One glutamate on the side of a helix draws hydrogen bonds from four backbone positions of a single nanobody loop. It belongs to our target, a four-helix bundle copper-binding protein from Acinetobacter.

Target sequence: MNQLPHLSSVQQSSLSIQACLECIVACQRCADACLHEEHVQMMRTCIQRCLDCVETCKLCVAFEVRNSELHHLAMDLCAKACELCAEECGQHEDEHCQNCARACRACAEACQIEG

Starting nanobody: QVQLVESGGGLVQPGGSLRLSCAASGFNFDYPSMNWVRQPPGKGLEWVSGIGSARLHTTYADSVEGRFTIIRDNDKKMVYLQMTSLKTEDTAVYYCAKDNEQIGATDFKDRPFESEGQGTQVTVSS

Numbering runs sequentially along each chain, with no antibody scheme. The glutamate is target Glu22, and its partners are binder Ser53, Ala54, Leu56 and His57. Nearby, binder Tyr31 rests against target Arg29, Glu95, His96 and Asn99.

All structures and binding effects here are computed, not measured, and may be mistaken. Each design is built on and compared with the best one so far, called the template.

## Design 1: positions 54 and 57

The binder changes alanine 54 to threonine and histidine 57 to tyrosine, and its predicted hold on the target is far looser. In the template, Ala54 touches target Val25, while His57 lies against target Gln18, Ala19 and Glu22. Both replacements are larger and may crowd the loop, but the variant has no reliable modelled pose in which to check.

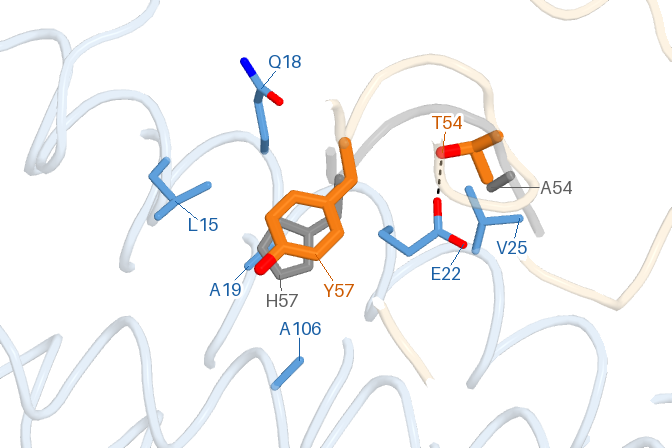
Alanine 54 to threonine and histidine 57 to tyrosine, with old side chains gray, new ones orange, and target residues including Gln18, Glu22 and Val25 blue. These views use one predicted model apiece and draw its polar contacts as dashes; only those that persist from model to model count as bonds in the text.

## Design 2: position 52

Here we examine glycine 52 to lysine, which greatly diminishes predicted binding. Binder Gly52 only grazes target Glu22. A positive charge near that acid sounds attractive, yet the variant cannot be placed with confidence. There may be no room for a long side chain.

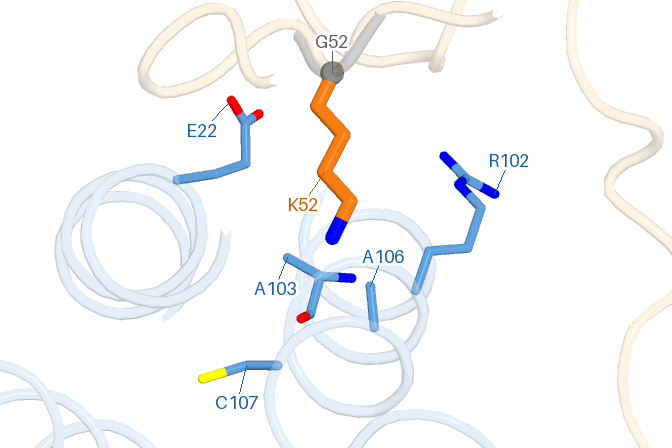
Glycine 52 to lysine, laid onto the template's pose near target Glu22, Arg102 and Ala106.

## Design 3: positions 30 and 53

With aspartate 30 to lysine and serine 53 to phenylalanine, binding is expected to be much looser than the template's. Binder Asp30 had a backbone hydrogen bond to target Arg29, and Ser53 linked target Glu22 and Asn99. No dependable pose emerges. Lysine could repel the arginine, or the bulky, nonpolar ring could be a poor fit for serine's polar niche.

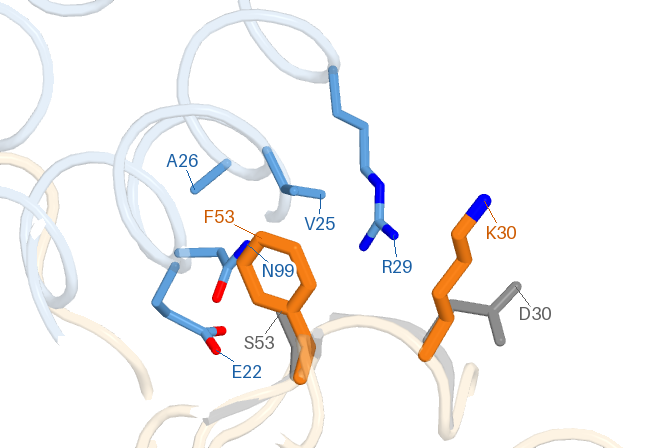
Aspartate 30 to lysine and serine 53 to phenylalanine, overlaid on the template's pose beside target Glu22, Arg29 and Asn99.

## Design 4: position 55

If the binder takes on arginine 55 to glycine, its predicted engagement is greatly enhanced. The arginine hardly reached target Gln11 and Glu22, whereas glycine makes a backbone hydrogen bond to Glu22. Binder Ser53 adds another bond to that glutamate, though binder Thr58 loses one to target Gln11.

Glycine's flexibility plausibly helps the loop settle around the carboxylate, at least in this sequence. The variant becomes the template.

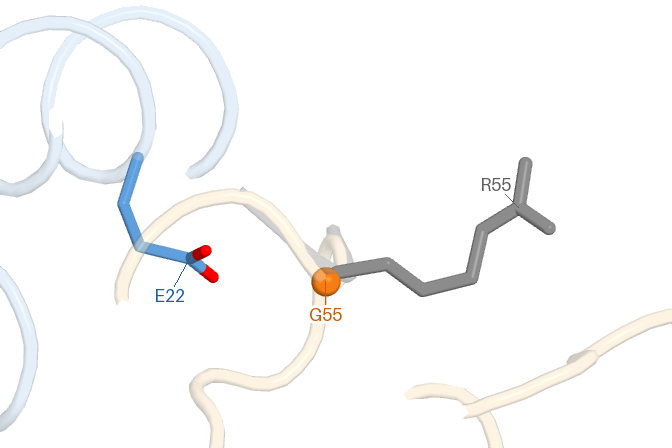
Arginine 55 to glycine beside target Glu22.

## Design 5: position 31

Between the template and a variant changing tyrosine 31 to alanine, the template is by far the better predicted binder. The tyrosine spans target Arg29, Glu95, His96 and Asn99 and has a backbone hydrogen bond to target Arg102. Alanine keeps only the Glu95 contact, suggesting that this patch needs the broad surface of a ring.

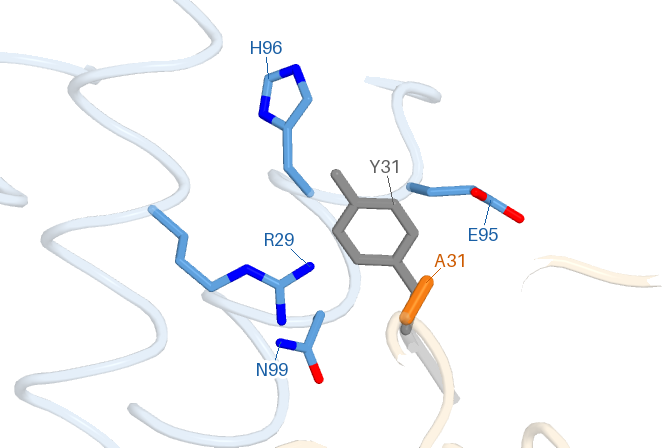
Tyrosine 31 to alanine among target Arg29, Glu95, His96 and Asn99.

## Design 6: positions 32 and 57

Carrying proline 32 to tyrosine and histidine 57 to leucine, the modelled complex appears more stable. Where proline merely brushed target Arg102, tyrosine rests on target Glu95 and hydrogen bonds to it. Leucine keeps histidine's contacts and adds target Leu15, a natural hydrophobic partner. Either substitution could account for the gain, and both enter the template.

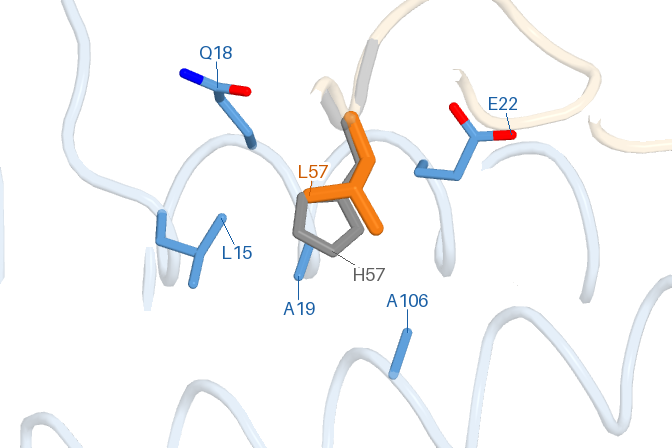
Histidine 57 to leucine against target Leu15, Gln18, Ala19 and Glu22.

## Design 7: positions 31 and 57

The substitutions are tyrosine 31 to phenylalanine and leucine 57 to isoleucine, and the predicted grip is far looser. Both look conservative, but no convincing pose results. One removes a hydroxyl from the ring beside target Arg29, Glu95 and His96. The other moves a branch closer to the backbone that bonds to target Glu22, which might distort the loop.

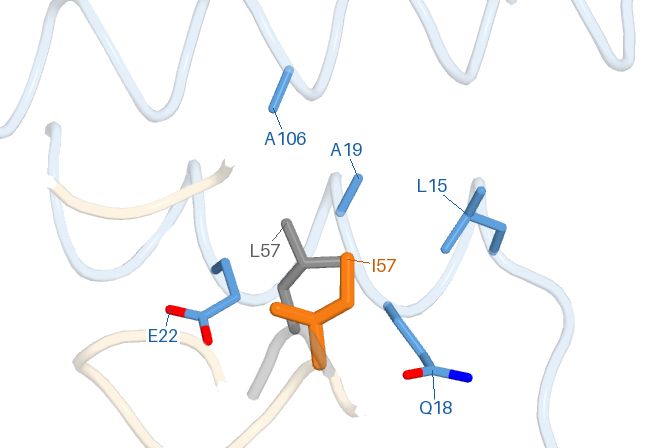
Leucine 57 to isoleucine near target Leu15, Gln18, Ala19 and Glu22.

## Design 8: position 102

This design tests glutamine 102 to glycine, and predicted binding is essentially unaffected. The binder's glutamine had no lasting target contact, and glycine only skims the target's Arg102. That arginine gains packing from binder Tyr32 and a backbone hydrogen bond from binder Asn100, without evident benefit. The template keeps its glutamine.

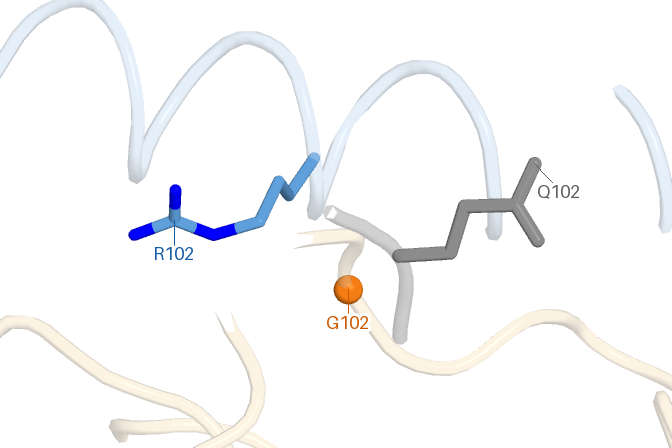
Binder glutamine 102 to glycine near target Arg102.

## Design 9: positions 53 and 54

Serine 53 to aspartate with alanine 54 to valine is expected to bind far more loosely. Asp53 gains a salt bridge to target Arg29 but puts a negative charge close to target Glu22, while Val54 presses on Glu22 as well as Val25.

The pose shifts, and although some contacts form, hydrogen bonds from binder Asp30 to target Arg29 and binder Thr58 to target Gln18 disappear. Repulsion and crowding are both plausible causes.

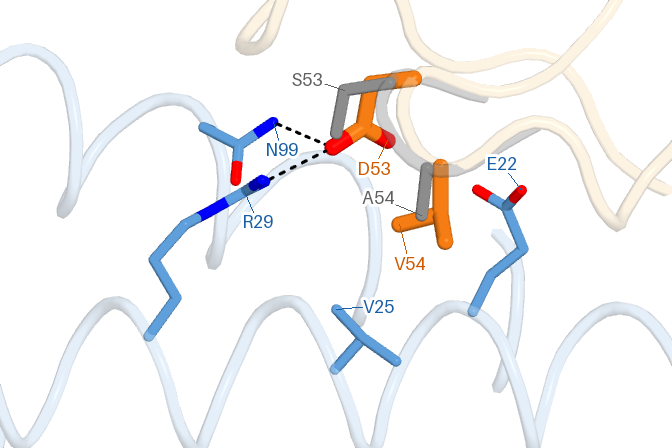
Serine 53 to aspartate and alanine 54 to valine beside target Glu22, Val25, Arg29 and Asn99.

## Design 10: positions 53 and 55

If the binder changes serine 53 to glutamate and glycine 55 to arginine, predicted engagement is severely impaired. Glu53 still bonds to target Asn99, but trades serine's side-chain hydrogen bond to target Glu22 for a meeting of like charges. Arg55 also loses glycine's backbone bond to Glu22. Both changes disturb the same anchor, so their costs cannot be separated.

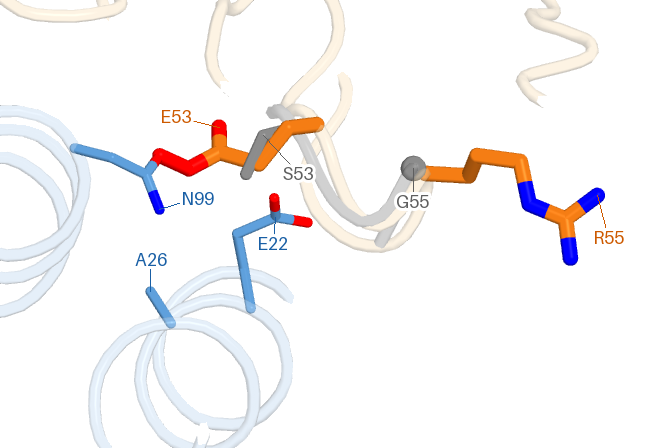
Serine 53 to glutamate and glycine 55 to arginine near target Glu22, Ala26 and Asn99.

## Design 11: positions 32 and 56

Set the template against tyrosine 32 to serine plus leucine 56 to isoleucine, and neither is clearly the better predicted binder. Serine gives up tyrosine's contacts with target Glu95. Isoleucine stays on target Leu21 and Glu22, exchanges Val10 for Gln18, and adds a backbone hydrogen bond to target Gln11. Binder Ser53 and Gly55 each lose a bond to Glu22. Gains may offset losses, and the template stays.

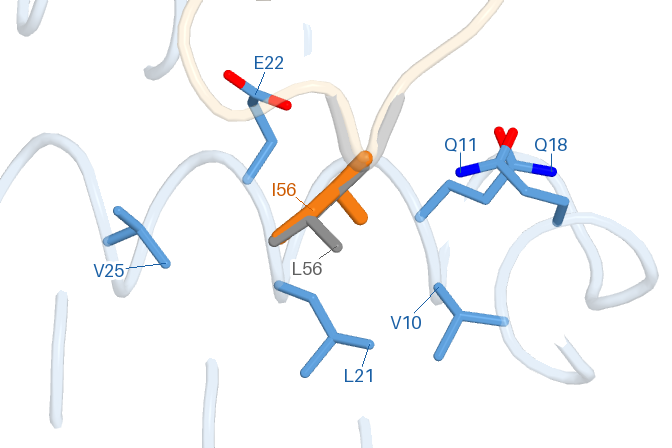
Leucine 56 to isoleucine among target Val10, Gln11, Gln18, Leu21 and Glu22.

## Design 12: positions 28 and 31

With asparagine 28 to phenylalanine and tyrosine 31 to phenylalanine, the computed complex looks less stable. Binder position 28 swaps a hydrogen bond to target Glu95 for simple packing. Phe31 remains on target Glu95 and His96 and picks up Asn99, but leaves Arg29. Each substitution removes a polar group, which may suit this charged surface poorly.

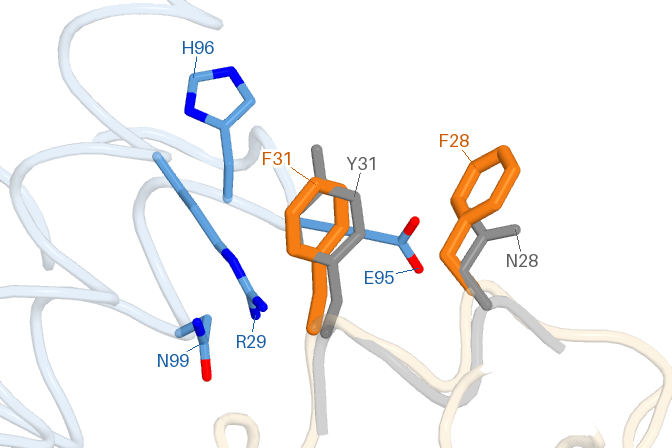
Asparagine 28 and tyrosine 31, each changed to phenylalanine, near target Arg29, Glu95 and His96.

## Design 13: position 55

Change glycine 55 to isoleucine, and the predicted hold becomes much looser. Glycine's backbone bonds to target Glu22 in the template, while the variant finds no trustworthy pose. Isoleucine branches right next to the backbone and may resist the shape this loop needs.

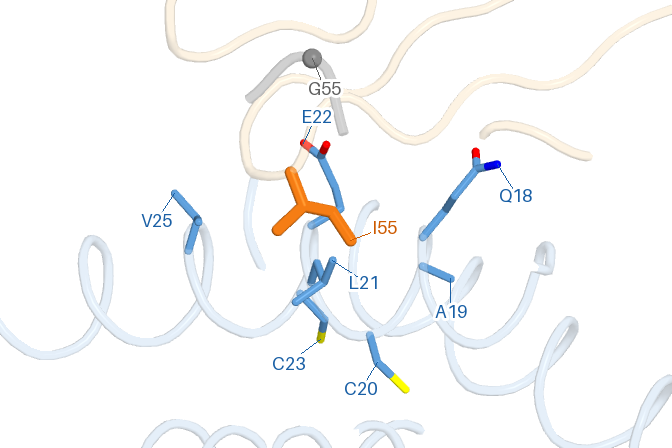
Glycine 55 to isoleucine, placed on the template's pose by target Gln18, Leu21, Glu22 and Val25.

## Design 14: position 54

Next is alanine 54 to leucine, which sharply reduces predicted binding. Leucine touches more of the target, packing against Glu22 and Ala26 as well as Val25. However, binder Asp30 loses its backbone hydrogen bond to target Arg29, and binder Gly55 loses its own to Glu22. The extra bulk seems to push neighbouring contacts apart.

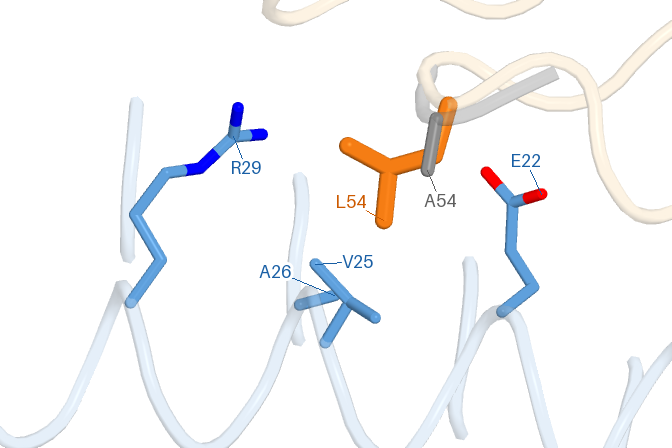
Alanine 54 to leucine against target Glu22, Val25, Ala26 and Arg29.

## Design 15: positions 32 and 55

Tyrosine 32 to histidine with glycine 55 to arginine is predicted to bind about as well as the template, which is retained. His32 keeps a hydrogen bond to target Glu95 and adds one to target Arg102, which also gains a salt bridge from binder Asp99.

This time Arg55 preserves the backbone bond to target Glu22, although binder Ser53 loses its side-chain bond there. Arginine's cost may depend on context, or be offset by the new contacts.

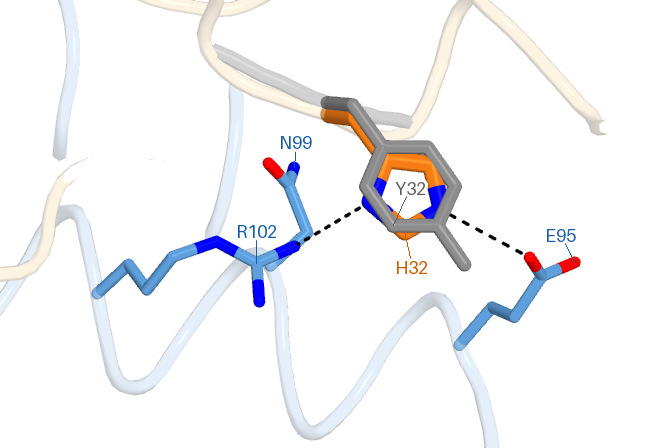
Tyrosine 32 to histidine near target Glu95, Asn99 and Arg102.

## Design 16: positions 53 and 54

Given serine 53 to alanine and alanine 54 to arginine, the binder is expected to engage far more weakly. The first removes the hydroxyl that bonds to target Glu22 and Asn99. The second puts a long, charged side chain where a methyl group met target Val25. Either could be disruptive, and the pose is too uncertain to say more.

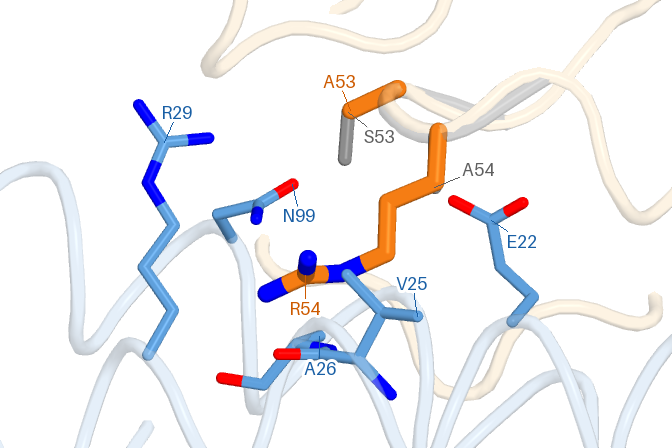
Serine 53 to alanine and alanine 54 to arginine, superimposed on the template's pose near target Glu22, Val25 and Asn99.

## Design 17: position 101

Between the template and glutamate 101 to aspartate, the prediction favors neither. Both acids sit at the edge of contact with target Arg102 and Arg105, so shortening the side chain while keeping its charge probably changes little. The template is unchanged.

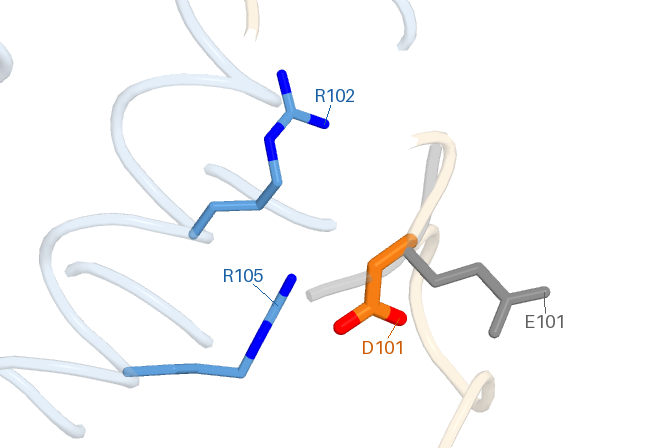
Glutamate 101 to aspartate near target Arg102 and Arg105.

## Design 18: positions 102 and 105

Carrying glutamine 102 to glycine and alanine 105 to isoleucine, the modelled complex appears more stable. Neither original binder residue made steady contact with the target. Ile105 now lies across target Ala106, Glu109, Ala110 and Ile113, a largely nonpolar stretch of helix, while Gly102 again just brushes target Arg102.

The glycine alone made no clear difference in design 8, so isoleucine probably supplies the gain, though glycine may assist it. Both are kept.

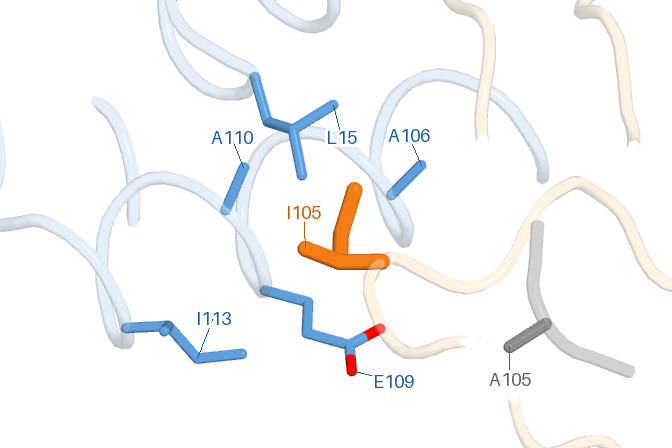
Alanine 105 to isoleucine against target Ala106, Glu109, Ala110 and Ile113, with the old binder laid onto the new pose.

## What this target wants

Design 18 is the best overall, with far better predicted binding than the start. It carries proline 32 to tyrosine, arginine 55 to glycine, histidine 57 to leucine, glutamine 102 to glycine and alanine 105 to isoleucine.

Final sequence: QVQLVESGGGLVQPGGSLRLSCAASGFNFDYYSMNWVRQPPGKGLEWVSGIGSAGLLTTYADSVEGRFTIIRDNDKKMVYLQMTSLKTEDTAVYYCAKDNEGIGITDFKDRPFESEGQGTQVTVSS

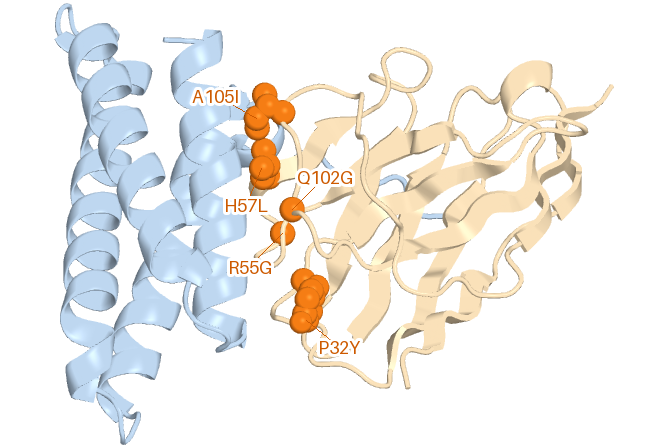
The final complex, with the target pale blue, the binder pale orange and side chains that differ from the start as orange spheres.

The predictions favor a binder that wraps target Glu22 in backbone hydrogen bonds from positions 53, 54, 56 and 57. That loop does best with a small polar serine at 53, a compact alanine at 54 and glycines at 52 and 55, although arginine at 55 is tolerated alongside histidine at 32. Leucines at 56 and 57 supply packing against the target's helices.

Around this anchor, the predictions favor tyrosine at binder position 31 to cover the patch from target Arg29 to His96, and a hydrophobic isoleucine at 105 to reach target Ala110 and Ile113. Binder position 32 appears more accommodating, with tyrosine or histidine able to bond to target Glu95, while the substitutions tried alone at 101 and 102 matter little.

The clearest things to avoid are lysine at 52, bulk at 54, isoleucine at 55 and loss of the ring at 31. Acids at 53 also look unfavorable, though they appear only in paired substitutions. Across these models, an added contact is a poor bargain if it unsettles the loop around target Glu22.